Q: The target is a DUF2442 domain-containing protein: MNPRVSFVKYKPHHKLIVTFNNNEIKEFDLCKYLDYPVYEPLKDEAFCSKVTVKNGIVQWDDVIDIDPDIVYIESTPVLTHPFHV

The starting antibody Fv, numbered sequentially along each chain, is: VH: EVQLVESGGGLVQPGGSLRLSCAASGFTFMFSTFNWVRQAPGKGLEWVGEIWTKAYSYTTHYAESVKGRFTISRDDSKNSLYLQMNSLKTEDTAVYYCARMPVLPGNNNNEDLTKDPWGQGTTVTVSS VL: DIVMTQTPLSLSVTPGQPASISCKSSQSVINSIGDNALNWVLQKPGQSPQRLIYEASNRDSGVPDRFSGSGSGTDFTLKISRVEAEDVGVYYCMQLLSPKTFGQGTKLEIK

Structure prediction before any mutation:
């Protein structure tokens, strides 16, 4: 079973910074999903920025969410620890 | 509910050793980076060191003033953080706090990672 | 090490009046994901430190909205719009890049 999301933070230009329950920190790019009808509301960055996590699943409301396996598999690792100088 | 509690402070002679503990509860310990911070009597806050998570191989960093003398460790199975202090000097006299400082603070999950709890502190006195 | 410089080091404020504290870093405190790694911490008399502001401008849960943080990179400000008696204590800025460092602290007192 792939790790599940424990924390999500919106970054400008439809990026998500995600921490998984195995302590990995990754970046997920929403851009390729914005052309799907179900994700069209996410084009509005104000709405998109209200992203949250519920039970390991990245979501914006009860209708719009992302498959948690897709989030893990398609996210790219943050190349350095965020606080390393 | 989210809580850190330090213990192990006391009086010790210069050149001596002391081990501090920090017990954590109310959050997922293994996901958090932890820090030791000290405050000498009548002085400001001074960062002592940190320990990262297992995903970062438990990497540690230390302030120059304690490097080589202090060692931070953690036991994720016991929700516990430790500070081993060796070759103690009178300038190490302080209240020692443990603190969680999240890598990605935010209020976007089932845990409240916006909280940055500090313990109540434990006093170390290094005196002849 | 990144040096954090606070000004002023002491403030005496009449209740209801604003207060402003400056924090300047010797180099940028922007982390590898583009956030300001800058917290404001309050230590009230006889108490443990507590975080007020994270990432330069975000209030912690339960922090009154009369507290606001601003700034980016190397120059940061904490403002209290109307100081109350409960706000007394020492305010520290802290940068979270490794190694972490604190400012000297700013003591806030009521006139």
């Amino acid at each position: 079973m792939n790790p599940r999301v424990s924390f999500v933070k919106y970054k400008p230009h439809h990026k998500l910074i995600v921490t998984f329950n195995n302590n990995e920190i990754k970046e997920f790019d929403l851009c390729k999903y914005l052309d799907y009808p179900v994700y069209e509301p996410l084009k509005d960055e104000a709405f998109c920025s209200k992203v949250t996590v519920k039970n390991g699943i990245v979501q914006w409301d009860d209708v719009i969410d992302i498959d948690p396996d897709i989030v893990y598999i398609e996210s790219t690792p943050v190349l350095t620890h965020p606080f390393h100088v | 509910e989210v809580q850190l509690v330090e213990s192990g402070g006391g009086l010790v002679q210069p050149g001596g050793s002391l081990r501090l503990s920090c017990a954590a509860s109310g959050f997922t310990f293994m996901f958090s980076t932890f820090n030791w911070v000290r405050q000498a009597p009548g002085k400001g806050l001074e960062w002592v060191g940190e320990i990262w998570t297992k995903a970062y191989s438990y990497t540690t960093h230390y302030a120059e003033s304690v490097k080589g003398r202090f060692t931070i460790s953690r036991d994720d199975s016991k929700n516990s953080l430790y500070l081993q202090m060796n070759s103690l000097k009178t300038e190490d006299t302080a209240v020692y706090y443990c603190a969680r400082m999240p890598v990605l603070p935010g209020n976007n999950n089932n845990e409240d990672l916006t909280k940055d709890p500090w313990g109540q502190g434990t006093t170390v006195t290094v005196s002849s | 090490d990144i040096v954090m410089t606070q000004t002023p080091l002491s403030l005496s404020v009449t209740p209801g009046q604003p207060a402003s504290i400056s924090c300047k870093s010797s180099q940028s405190v922007i982390n590898s994901i583009g956030d300001n790694a800058l917290n404001w911490v309050l230590q009230k008399p006889g108490q443990s430190p507590q975080r007020l502001i994270y990432e330069a401008s975000n209030r912690d849960s339960g922090v009154p909205d009369r507290f606001s943080g601003s700034g980016s990179g190397t120059d940061f400000t904490l403002k209290i719009s109307r100081v109350e008696a409960e706000d007394v204590g020492v305010y520290y800025c802290m940068q979270l890049l490794s190694p972490k460092t604190f400012g000297q602290g700013t003591k806030l007192e009521i006139k």

A: All the structures and binding outcomes here are computed, and none is measured.

Q: Does the antibody bind the target better with heavy-chain V103T?

A: No, it is predicted to bind worse. Heavy-chain V103 in CDR-H3 rests against target F83, whereas the mutant has no reliable pose. Threonine swaps a methyl for a hydroxyl, which probably suits that aromatic neighbour less well. The starting design remains the current lead.

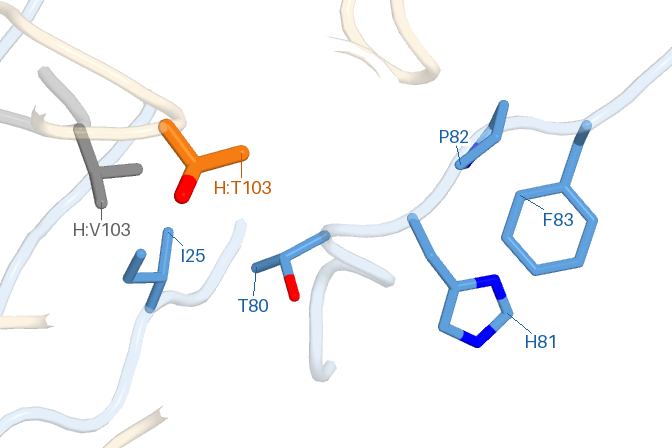
Heavy-chain V103T near target P82 and F83, with the old side chain gray, the new one orange and target residues blue. Throughout, dashed lines are the polar contacts of just the one model drawn; the description keeps to bonds found in a majority of the models.

Q: How should heavy-chain A55V/L104I/N109E with light-chain S32V affect complex formation?

A: It is predicted to be strongly favoured, and this mutant becomes the current lead. The pose shifts. Heavy-chain N109 in CDR-H3 only grazes the target, but the glutamate lies against target T52 and K54 and forms a backbone-to-backbone hydrogen bond with V53 between them. Heavy-chain V55 in CDR-H2 reaches target E24 as well as N23, and heavy-chain I104 keeps target I25 while trading I17 for K9. Light-chain V32 in CDR-L1 gives up the serine's hydrogen bonds to the backbone of target H81 and P82. The new strand contact may outweigh that loss, but no single replacement can take the credit.

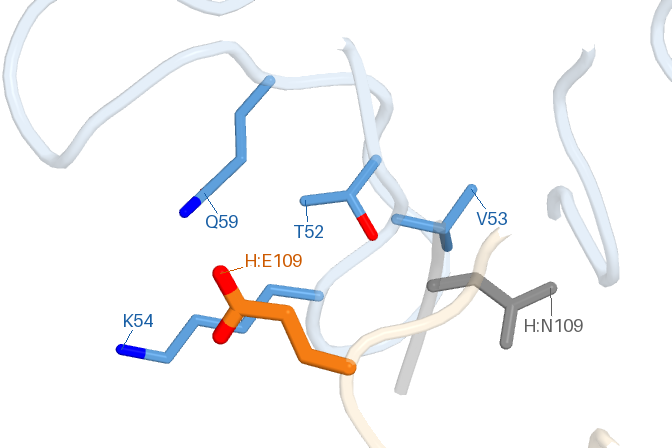
Heavy-chain N109E beside target T52, V53 and K54, with the old binder laid onto the new pose.

Q: What is expected of heavy-chain T114K relative to the current lead?

A: Binding is likely improved, and the replacement is kept. Both residues at this CDR-H3 position touch target F7. Lysine's long aliphatic stem may cover the ring better, though the contacts alone do not explain the gain.

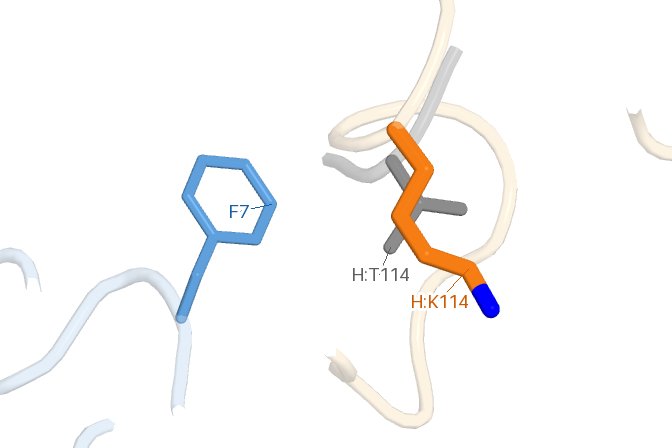
Heavy-chain T114K beside target F7.

Q: Does heavy-chain E109P make it bind better?

A: No, predicted binding is far worse. The pose shifts, and the proline meets target F7 instead of T52, V53 and K54. Proline has no backbone NH and restricts the loop's shape, so it probably cannot sustain the pairing with that strand.

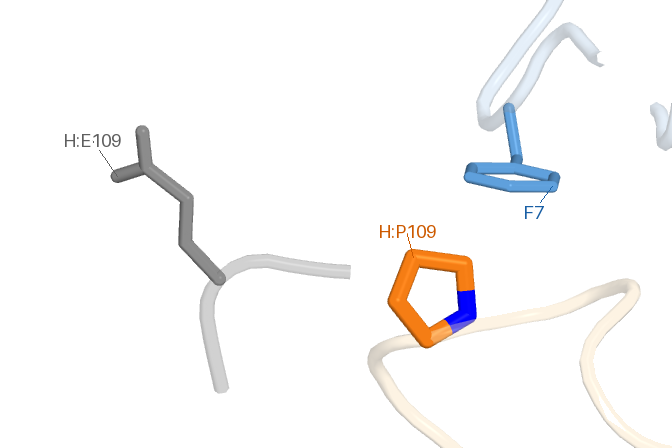
Heavy-chain E109P near target F7, with the old binder laid onto the new pose.

Q: What does light-chain G34P do to complex formation?

A: It is predicted to be strongly disfavoured. The CDR-L1 glycine only brushes target K11, and the mutant cannot be placed with confidence. So faint a contact explains little, but the loop may need a backbone shape that proline cannot adopt.

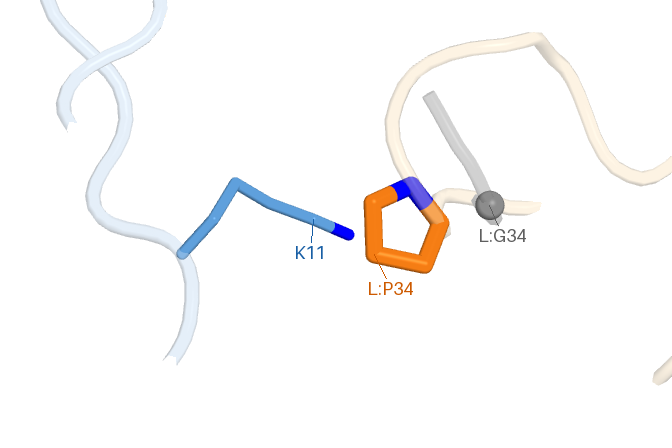
Light-chain G34P near target K11, with the mutant laid onto the earlier pose.

Q: How does heavy-chain Y56F/N108I/L113Y with light-chain E55A compare with the current lead?

A: Binding is expected to be greatly impaired, and no dependable pose emerges. In the current lead, heavy-chain Y56 and N108 hydrogen-bond to the target backbone at I25 and S6, heavy-chain L113 touches target F7, and light-chain E55 in CDR-L2 forms a salt bridge with target K9. Removing three polar groups plausibly hurts, but their effects cannot be separated.

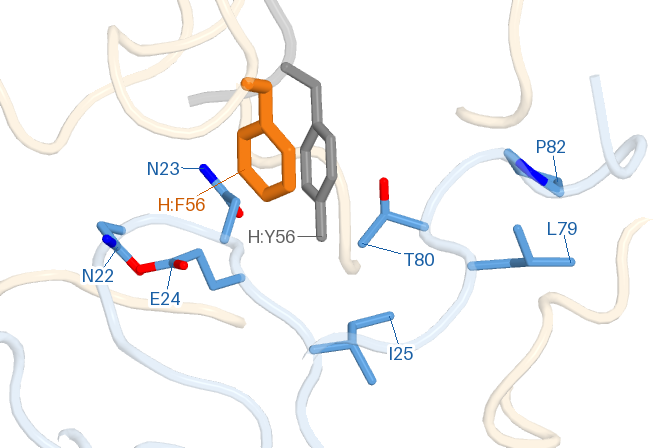
Heavy-chain Y56F near target E24, I25 and P82.

Q: Is binding better with heavy-chain G106E/N107I/L113W and light-chain I33D?

A: No, it is modelled as far worse, with no trustworthy pose. Heavy-chain G106 hardly meets the target and heavy-chain L113 touches its F7, while heavy-chain N107 hydrogen-bonds to the backbone of target V8 and V51. Light-chain I33 sits against target I17 and V78. Putting a charge on that hydrophobic patch and removing the asparagine's amide are both plausible costs.

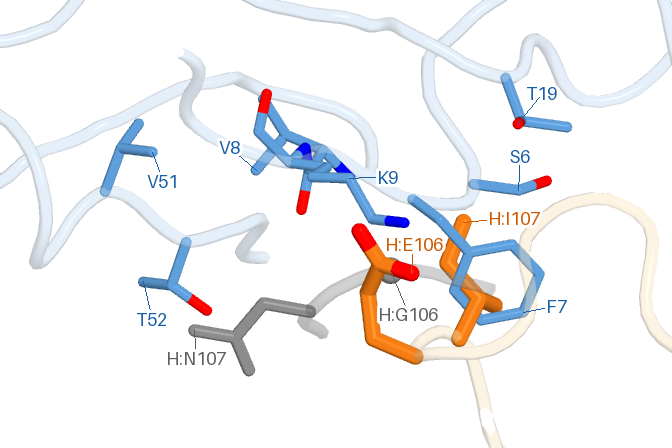
Heavy-chain G106E/N107I near target F7, V8 and V51, with the mutant laid onto the earlier pose.

Q: What is the prediction for complex formation with heavy-chain P102I?

A: It is computed to be strongly favoured, making this the current lead. The CDR-H3 proline has no consistent target contact, whereas isoleucine reaches target F7. Heavy-chain N108 and L113 ease off that ring, and heavy-chain V103 leaves target I25. A branched hydrophobic side chain seems to serve the ring well, although freeing the backbone from proline may also help.

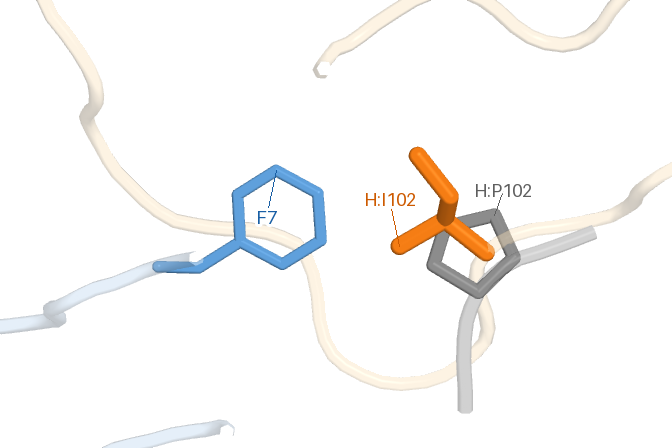
Heavy-chain P102I beside target F7.

Q: Where does heavy-chain T53N/N108W with light-chain V32W/D35W stand against the current lead?

A: Its predicted binding is much weaker. In a shifted pose, light-chain W32 gains broad contact with target I17, V78, H81 and F83, but light-chain W35 loses the salt bridges to target K9 and K11. Heavy-chain N53 lets go of target N22 and N23, and heavy-chain W108 exchanges target S6 and V53 for F7 and V85. The added aromatic surface apparently cannot repay the lost polar contacts.

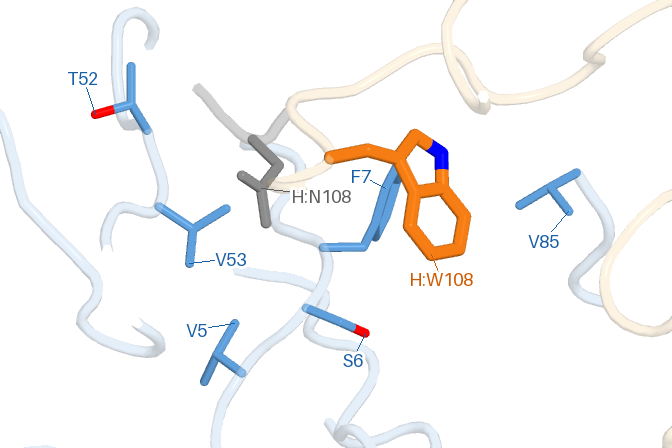
Heavy-chain N108W with target S6, F7, V53 and V85.

Q: Does heavy-chain P105N/N108L with light-chain I33V/D35N bind better?

A: No, far worse by prediction, and the pose moves. Heavy-chain position 105 stays peripheral, while heavy-chain L108 lands on target N21 and N55, away from S6 and V53. Light-chain V33 leaves target K11, I17 and V78 for F7, and neutral light-chain N35 holds neither target lysine. The lost bonds may be ones that set the antibody's orientation.

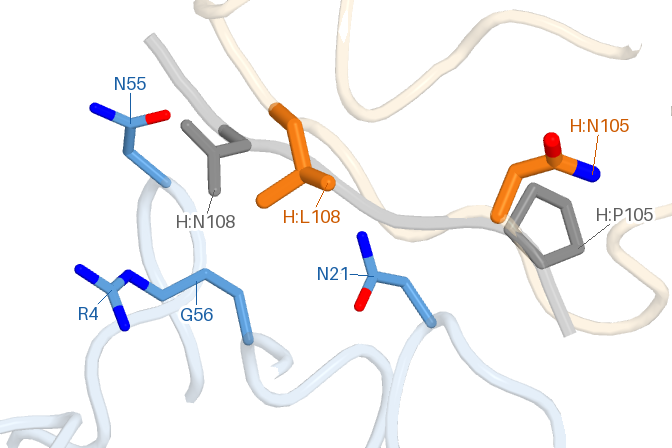
Heavy-chain P105N/N108L near target N21 and N55, with the old binder laid onto the new pose.

Q: How would heavy-chain P105I/E109D/K114G with light-chain N31D affect complex formation?

A: It is predicted to be strongly disfavoured. Heavy-chain I105 gains a hydrogen bond from its backbone to target K9, and light-chain D31 picks up target F83. However, the shorter heavy-chain D109 keeps only target K54, losing T52 and V53, and heavy-chain G114 scarcely reaches target F7. Keeping the negative charge seems insufficient to preserve the strand pairing, at least in this combination.

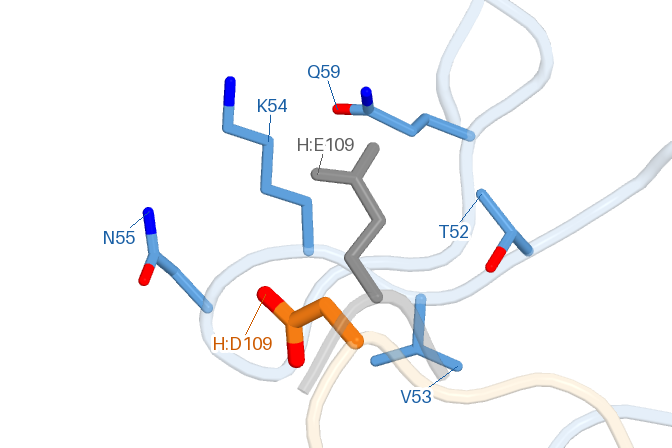
Heavy-chain E109D beside target T52, V53 and K54.

Q: What is expected of heavy-chain E109P now that the current lead carries heavy-chain I102?

A: Binding is again likely to be severely impaired. The glutamate holds target T52, V53 and K54, while the mutant finds no convincing pose. The same result in both backgrounds supports a role for the backbone pairing.

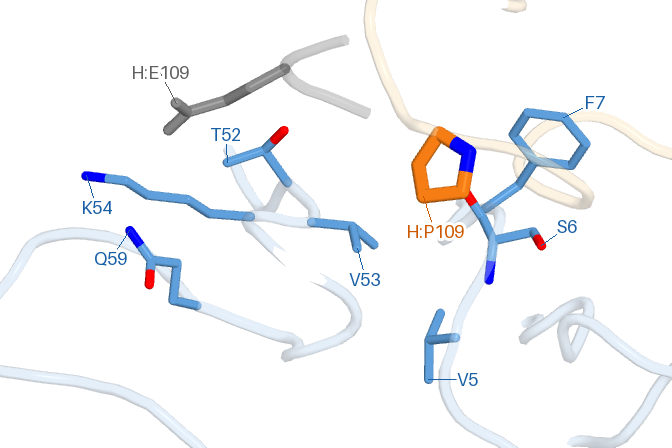
Heavy-chain E109P near target T52, V53 and K54, with the mutant laid onto the earlier pose.

Q: Does heavy-chain N108F alone improve binding?

A: No, it is predicted to be far worse, and the pose is uncertain. The asparagine hydrogen-bonds to the backbone of target S6 and nestles against target V53. Phenylalanine's side chain cannot make that bond and may be too bulky for the space.

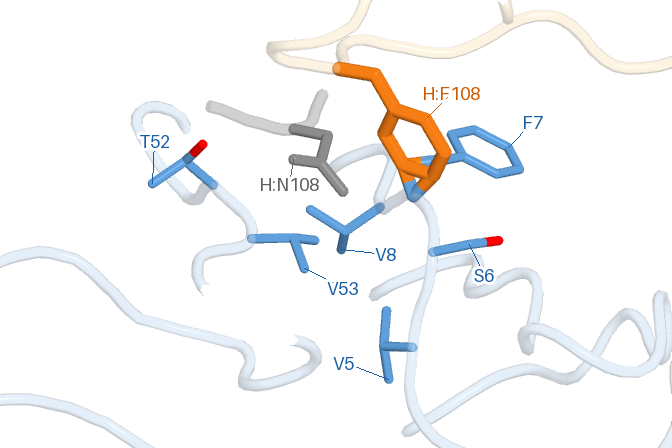
Heavy-chain N108F near target S6, F7 and V53.

Q: What happens to complex formation with heavy-chain N107L/N108Y and light-chain D35E/L97R?

A: It is computed to be strongly disfavoured, with no reliable placement. Both heavy-chain amides facing the target backbone disappear. Light-chain E35 keeps the charge that pairs with target K9 and K11 but alters its reach, and light-chain R97 in CDR-L3 puts a charge where leucine meets target V85. Any of these could contribute.

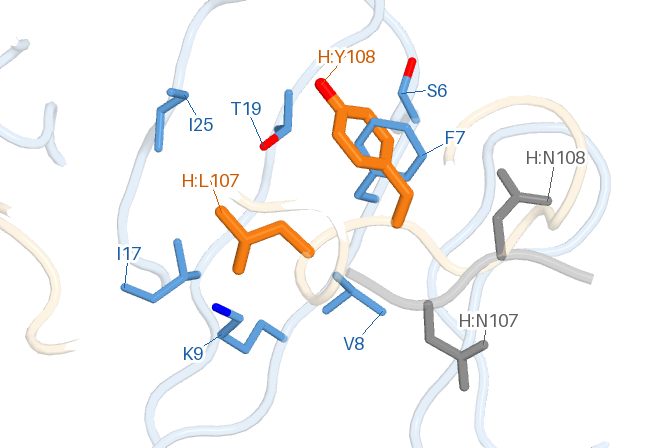
Heavy-chain N107L/N108Y near target S6, F7 and V8, with the mutant laid onto the earlier pose.

Q: How does heavy-chain P105I/N108S/L113P/K114G fare against the current lead?

A: Binding is expected to be much impaired. Heavy-chain position 105 still only skims target K9, and heavy-chain S108 keeps the bond to target S6 but loses V53. Heavy-chain P113 touches target F7, yet heavy-chain G114 nearly leaves that ring and heavy-chain I102 loses it. Poorer packing around the ring is a possible cause.

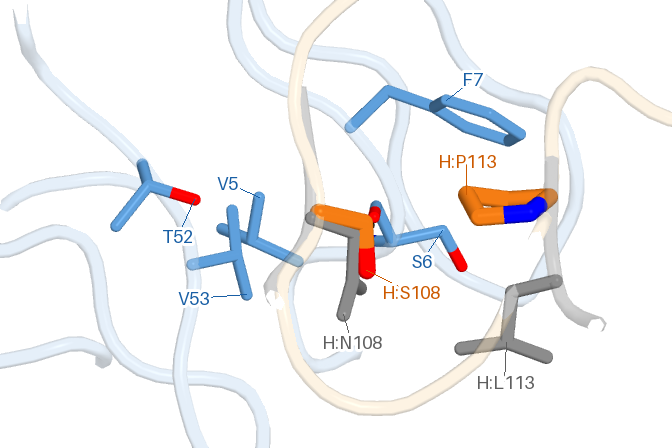
Heavy-chain N108S/L113P near target S6, F7 and V53.

Q: Which design comes out best overall?

A: The one carrying heavy-chain A55V/P102I/L104I/N109E/T114K and light-chain S32V, which is predicted to bind far better than the start, with a confidently modelled interface: VH: EVQLVESGGGLVQPGGSLRLSCAASGFTFMFSTFNWVRQAPGKGLEWVGEIWTKVYSYTTHYAESVKGRFTISRDDSKNSLYLQMNSLKTEDTAVYYCARMIVIPGNNENEDLKKDPWGQGTTVTVSS VL: DIVMTQTPLSLSVTPGQPASISCKSSQSVINVIGDNALNWVLQKPGQSPQRLIYEASNRDSGVPDRFSGSGSGTDFTLKISRVEAEDVGVYYCMQLLSPKTFGQGTKLEIK

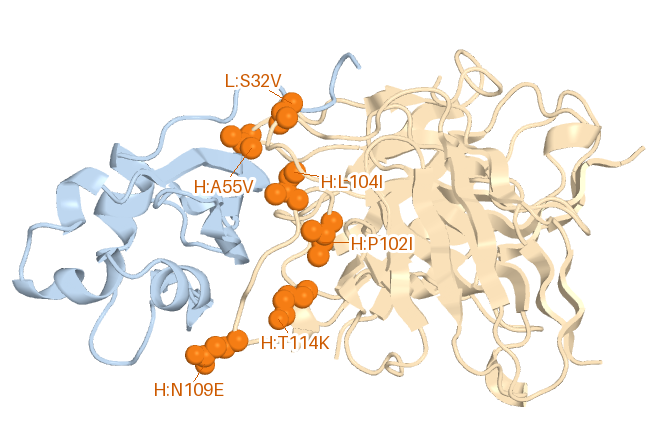
The final complex, with the target pale blue, the binder pale orange and side chains that differ from the start as orange spheres.

Q: What does this target want from a binder?

A: The predictions favour a CDR-H3 that hydrogen-bonds to the target's backbone and covers its F7. Heavy-chain N107 and N108 supply compact amides for target V51 and S6, and heavy-chain E109 lies along target T52 to K54. Heavy-chain I102 and K114 offer aliphatic surface to the ring, each a predicted gain in its own right.

Around that core, the favoured design keeps acidic light-chain D35 at target K9 and K11, acidic light-chain E55 at target K9, and the hydroxyl-bearing heavy-chain T33, T53 and Y56 around target N22 and N23. Hydrophobic contacts join heavy-chain W52 to target F83, heavy-chain I104 to target I25, and light-chain I33 to target I17 and V78. None of these outer positions is tested alone.

The predictions argue most directly against proline at heavy-chain 109 or light-chain 34, phenylalanine at heavy-chain 108 and, in the starting design, threonine at heavy-chain 103. More tentatively, they discourage cutting heavy-chain 114 back to glycine or trading hydrogen bonds and salt bridges for hydrophobic bulk.